Engineer: The target is a DNA-binding response regulator of the OmpR family: MSITENAGSMNSELFTDLKQSTPAYPLSPKTILFVDDDEDIRALTKTFLEHEGYSVFCCGDAERAGHVFRSASRIDLLITDFYMPKTSGMDLALELRQQNPRLPILLISGGFVWGDNLKRLLGEGWRFLGKPFALPELLATVHAILGGGAMQAIA

The starting minibinder is: PTKYDQYKARIKEWIAIFAEYAEEHPGSEGIALGAVDILRSGLRNLERMKAKGASEEELKEFFEDVQESVETAKEYLAEQ

Analyst: All structures and effects on binding here are predictions rather than measurements, so they may be mistaken.

Engineer: What happens with G30A+D37H in the binder's second helix?

Analyst: G30 only brushes target G125, while D37 lies against target R127 and F128, forming a salt bridge with the arginine and a hydrogen bond to the F128 backbone. The pair is predicted to impair binding severely, so the start remains the reference. No reliable bound arrangement emerges. Losing the negative charge is a plausible cause, though the swaps aren't separated.

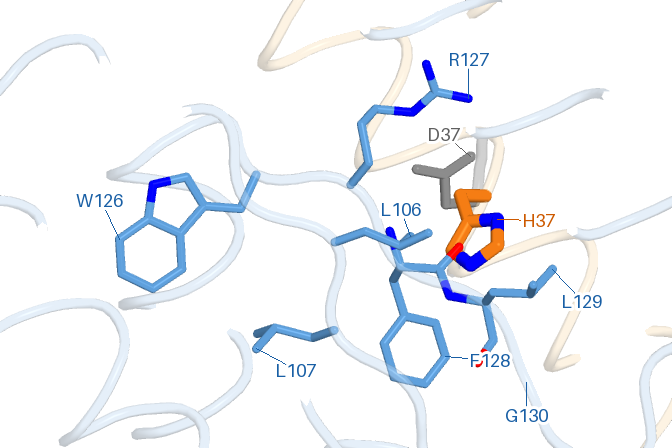
D37H beside target R127 and F128, with the old side chain gray, the new one orange and target residues blue. Dashes in these pictures mark polar contacts in a single prediction; the text follows the consensus of the predictions, so the two can differ.

Engineer: And D37E alone, which keeps the charge facing target R127?

Analyst: It ranks far worse, and the binder can't be placed with confidence. Glutamate is one carbon longer, which suggests that reaching both R127 and the F128 backbone depends on aspartate's exact length.

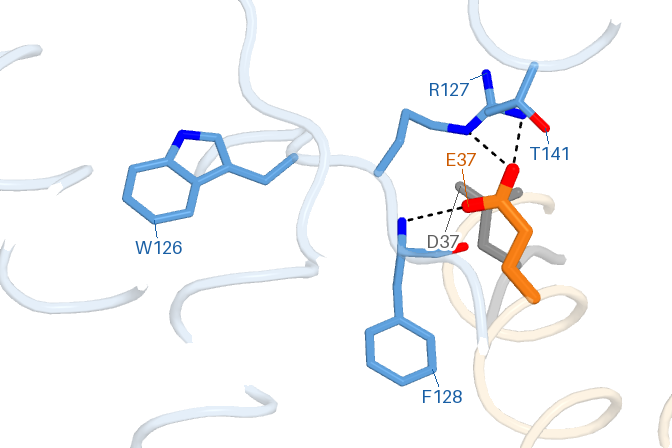
D37E near target W126, R127 and F128.

Engineer: How about D37E+V66I?

Analyst: Besides altering that salt bridge, this enlarges V66 in helix 3, which grazes target F112 and W114. Predicted binding is much weaker, with no dependable complex. The added hydrophobic bulk apparently cannot make up for glutamate at 37.

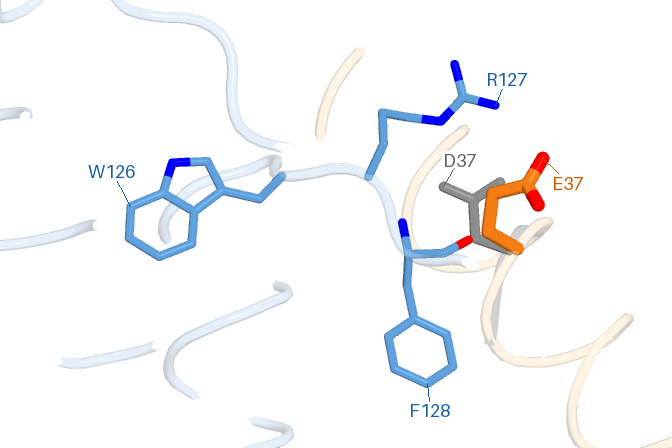
D37E shown with target R127 and F128.

Engineer: What does D37A+F62Y do?

Analyst: It removes the acid facing target R127 and adds a hydroxyl to F62, which rests against target F112 and W114. This is expected to hurt badly. The binding position becomes uncertain, and losing aspartate could explain that alone, so tyrosine's effect is unknown.

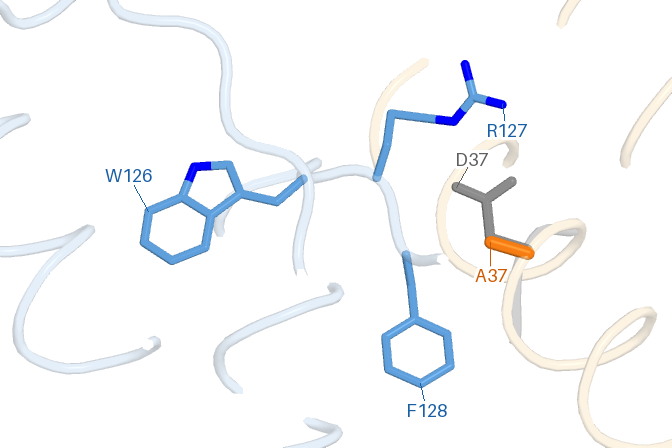
D37A alongside target W126, R127 and F128.

Engineer: What about N45R+D65L?

Analyst: N45 has no consistent partner, and D65 lies against target W114. The design ranks far better and becomes the reference. R45 and L65 both meet target F112, L65 also touches W114, and binder I31 gains target L122. Binder R44 and R48 each give up a hydrogen bond to the target backbone, and F62 loses W114. Leucine probably suits this aromatic patch better than a carboxylate, which is costly to strip of water, but either swap could supply the gain.

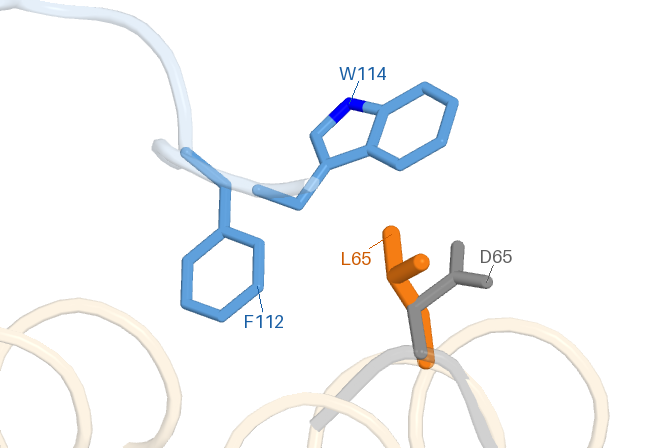
D65L beside target F112 and W114.

Engineer: From there, how does R45F+V66W fare?

Analyst: R45 and V66 both contact target F112 in the reference. Making them aromatic is predicted to impair binding greatly. No trustworthy placement remains, perhaps because the large rings crowd an already occupied patch.

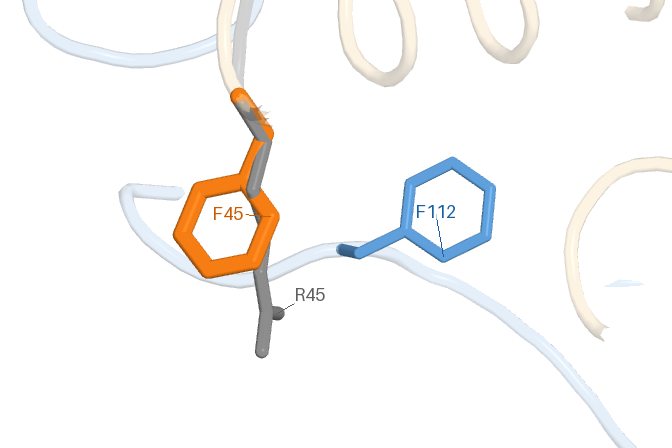
R45F next to target F112.

Engineer: And I38Y+R44K?

Analyst: I38 nestles among target F112, V113, L118 and F128, while R44 forms a salt bridge with target E137. The pair ranks far worse and yields no reliable complex. I suspect tyrosine, whose ring and polar hydroxyl would have to fit a hydrophobic hollow, but this design alone can't assign blame.

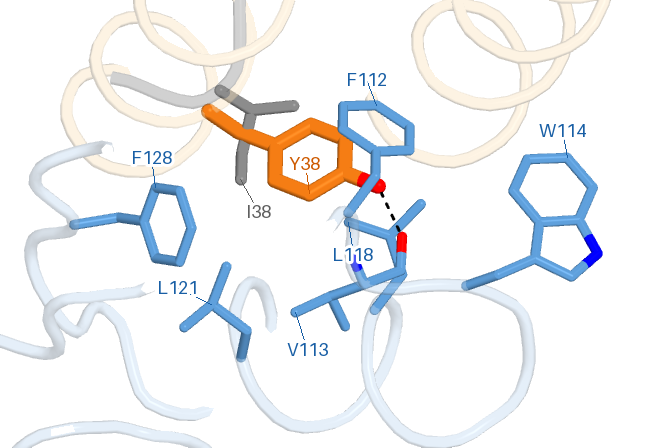
I38Y among target F112, V113, L118 and F128.

Engineer: What comes of R40T?

Analyst: Binder R40 has no persistent contact with the target. Replacing it is expected to hurt a great deal, and the bound arrangement becomes doubtful. The contacts don't explain this. Threonine's weaker preference for helices, or the lost positive charge, might contribute.

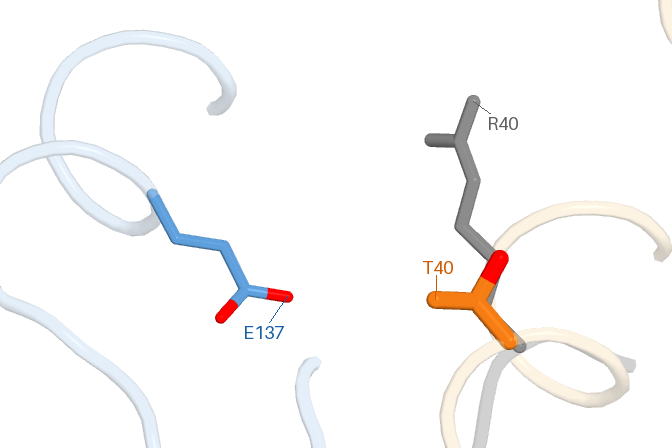
R40T shown with target E137.

Engineer: How does R48K+S69A compare?

Analyst: R48 skims target G110, K131 and P132, and S69 lightly touches the target's hydrophobic patch, including L118. Predicted binding is about the same, so neither swap is kept. K48 has no steady partner, while A69 meets L118. Binder I38 and T72 gain contacts, but I31, I38 and L65 lose others, so the changes may cancel.

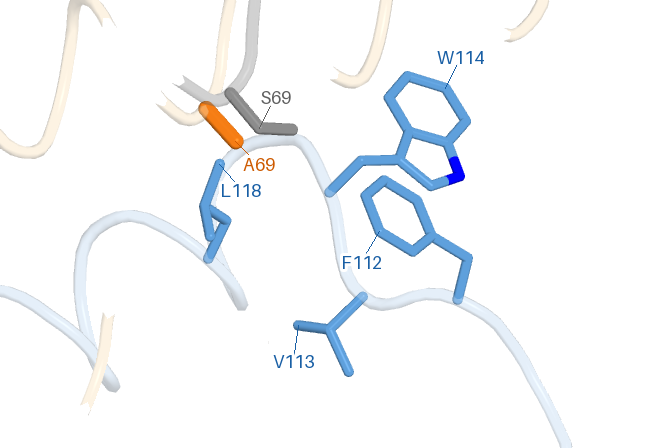
S69A near target F112, V113, W114 and L118.

Engineer: What about A73W, where alanine just reaches target L122?

Analyst: It ranks far worse. Tryptophan contacts target L118 and L122, but binder I38 loses L118, and binder Y76, while gaining L122, loses its contact and backbone hydrogen bond with target K119. The ring seems to make room for itself at its neighbours' expense.

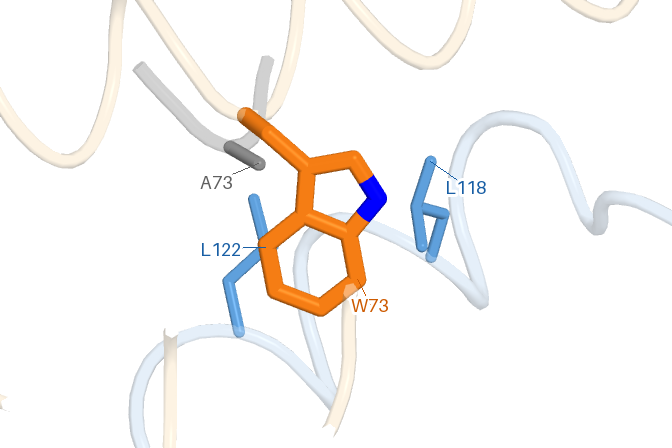
A73W beside target L118 and L122.

Engineer: And D37E+S41A?

Analyst: Both original residues touch target F128, and D37 also pairs with target R127. Predicted binding is far weaker, with no convincing placement. Glutamate at 37 is already damaging by itself in the starting design, so this says little about alanine at 41.

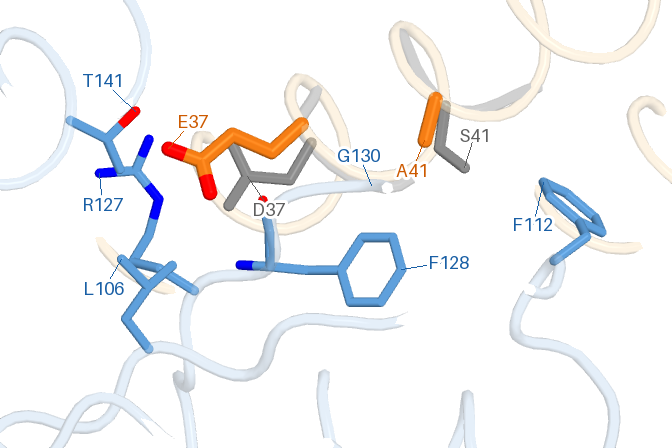
D37E+S41A with target F112, R127, F128 and G130.

Engineer: What does A73E do to that light contact with target L122?

Analyst: The swap is predicted to impair binding sharply. Glutamate merely grazes target L118 and forms no salt bridge with target K119. An unpaired charge beside leucines is probably costly, and together with tryptophan it suggests that position 73 has little room.

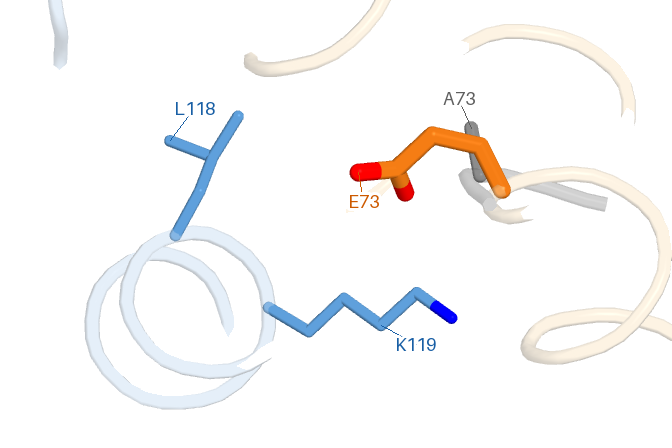
A73E near target L118 and K119.

Engineer: How does R44K do alone, at the salt bridge with target E137?

Analyst: It is predicted to improve binding and becomes the reference. Lysine keeps the bridge and hydrogen-bonds to the backbone of target G130 and P132, while binder Y76 gains target L122. Its compact charged tip may fit this loop more easily. This also points to tyrosine as the problem in I38Y+R44K.

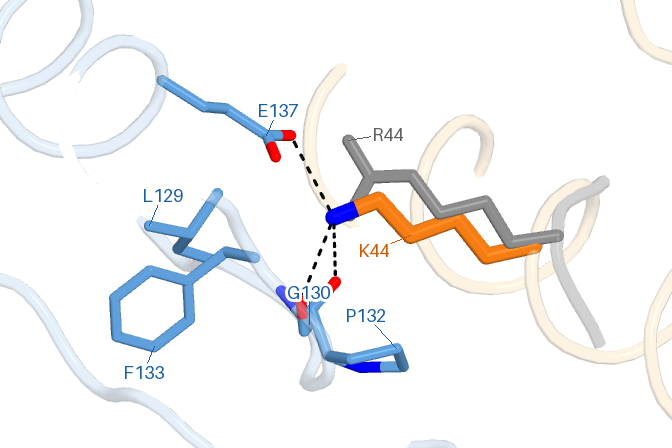
R44K beside target G130, P132 and E137.

Engineer: What happens with G30D+F62V?

Analyst: G30 lies close to target G125, and F62 leans on target F112. The design ranks far worse, and its position on the target is unresolved. Aspartate may crowd a close approach, valine may leave a gap beside F112, or both.

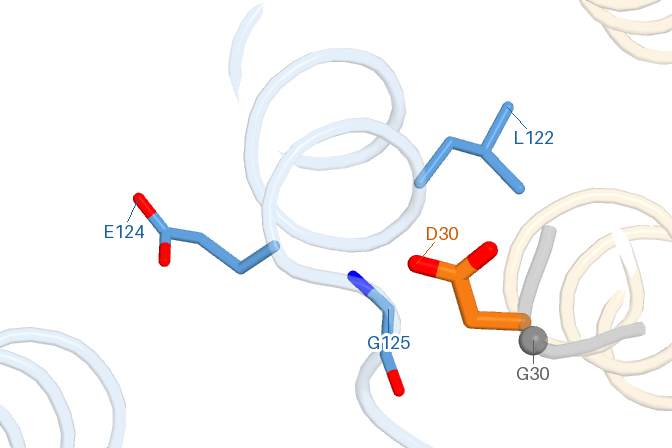
G30D near target L122, E124 and G125.

Engineer: And S41W, where serine sits against target F128?

Analyst: Predicted binding is weaker. Tryptophan reaches target F112 and G130 as well as F128, and binder T72 gains target L122. However, binder K44 loses its hydrogen bond to G130, and I31 and I38 lose hydrophobic contacts. The extra bulk probably disturbs the surrounding fit.

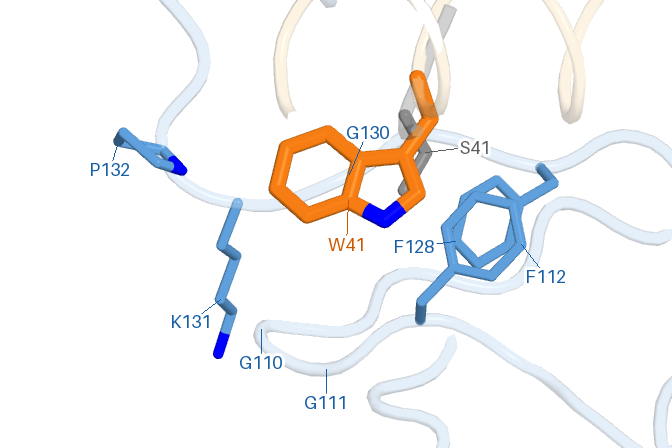
S41W among target F112, F128 and G130.

Engineer: How about G30A+G34A?

Analyst: These helix 2 glycines make glancing contact, G30 with target G125 and G34 with target L121, L122 and W126. The swaps are expected to hurt considerably. A30 meets target E124 and A34 meets L122, but binder L33 loses target R127, and I38 loses target V113 and F128. Although alanine usually stabilizes helices, added methyl groups may prop this one away from the target.

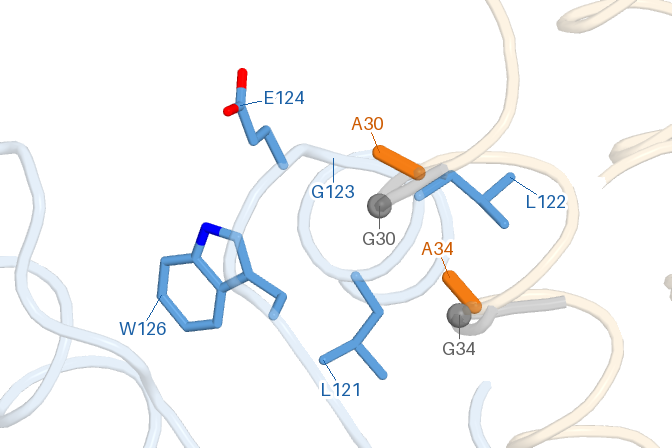
G30A+G34A beside target L121, L122, E124 and W126.

Engineer: What is the prediction for I38F+R48V?

Analyst: I38 occupies the target's hydrophobic hollow, and R48 now rests on target P132. Binding is predicted to be much weaker. F38 keeps target L118 and F128 and adds L121, but loses F112 and V113, while V48 scarcely reaches P132. A flat ring may fit less well than branched isoleucine, though the valine could share the blame.

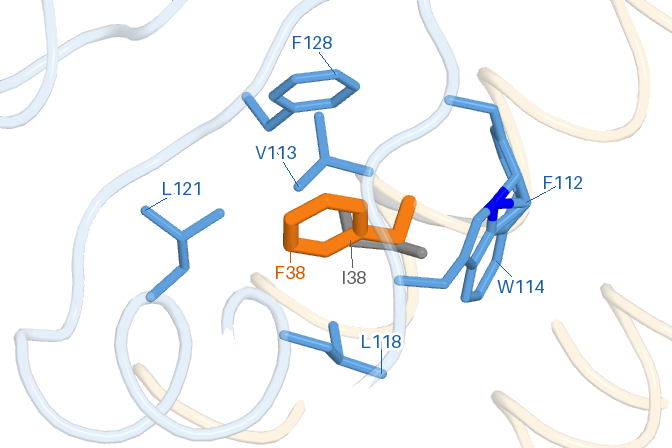
I38F among target F112, V113, L118, L121 and F128.

Engineer: And I38A+R45D?

Analyst: Both old side chains touch target F112, with I38 also filling the adjoining hollow. This ranks far worse and gives no credible bound structure. Alanine probably leaves a cavity, and aspartate lacks arginine's long surface for lying against a ring, but their shares can't be told apart.

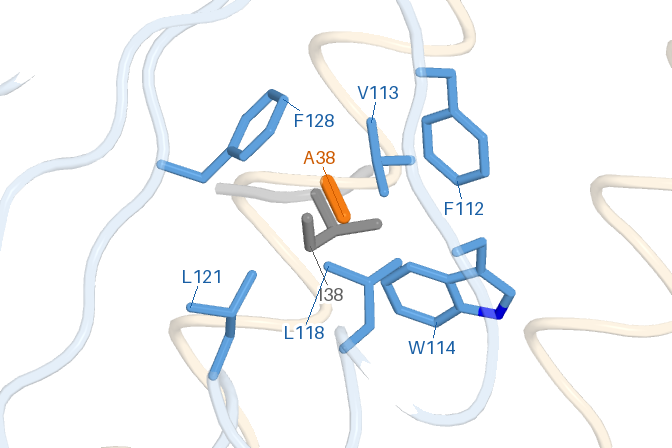
I38A with target F112, V113, L118 and F128.

Engineer: What about S41D+Y76V?

Analyst: S41 touches target F128. Y76 lies across target K119, L122 and G123 and hydrogen-bonds to the K119 backbone. The pair is expected to help, and both swaps enter the reference. D41 retains F128, and V76 retains K119 and L122 without the hydrogen bond. Binder R45 gains contact with target G111 and a hydrogen bond to the G110 backbone, and T72 gains K119, while I38 loses target V113 and R48 loses target P132. Aspartate might orient R45 from one helical turn away, or valine might let helix 3 settle closer; neither swap is isolated.

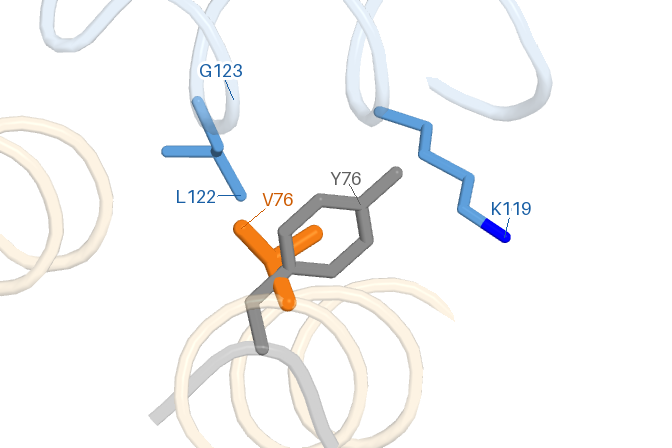
Y76V beside target K119, L122 and G123.

Engineer: Which design is best overall?

Analyst: The one carrying S41D+R44K+N45R+D65L+Y76V, which ranks far better than the start and has a confidently predicted interface. Its sequence is: PTKYDQYKARIKEWIAIFAEYAEEHPGSEGIALGAVDILRDGLKRLERMKAKGASEEELKEFFELVQESVETAKEVLAEQ

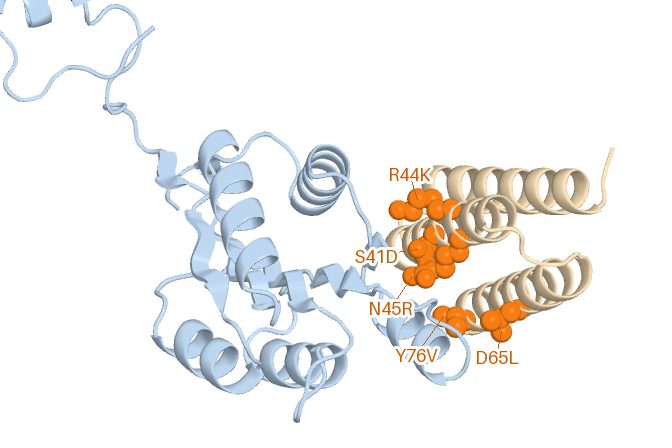
The whole final complex, with the target pale blue, the binder pale orange and side chains that differ from the start as orange spheres.

Engineer: So what does this target want from a binder?

Analyst: The predictions favor a hydrophobic centre with precisely placed charges around it. On binder helix 2, that means aspartate at 37 for target R127 and the F128 backbone, isoleucine at 38 among target F112, L118 and F128, and lysine at 44 facing target E137. R40 is worth keeping, though its role is unexplained.

The target's F112 and W114 patch is best covered by binder R45 and L65, with F62 and V66 alongside. Binder D41 against target F128 and V76 against target K119 and L122 are also favored as a pair.

The predictions argue against even lengthening D37 to glutamate, against tryptophan at 41, and against tryptophan or glutamate at 73. On evidence from paired swaps, they also discourage resizing I38 or enlarging the glycines at 30 and 34. A bigger side chain can gain contacts of its own while its neighbours lose theirs, so judge each swap across the whole interface.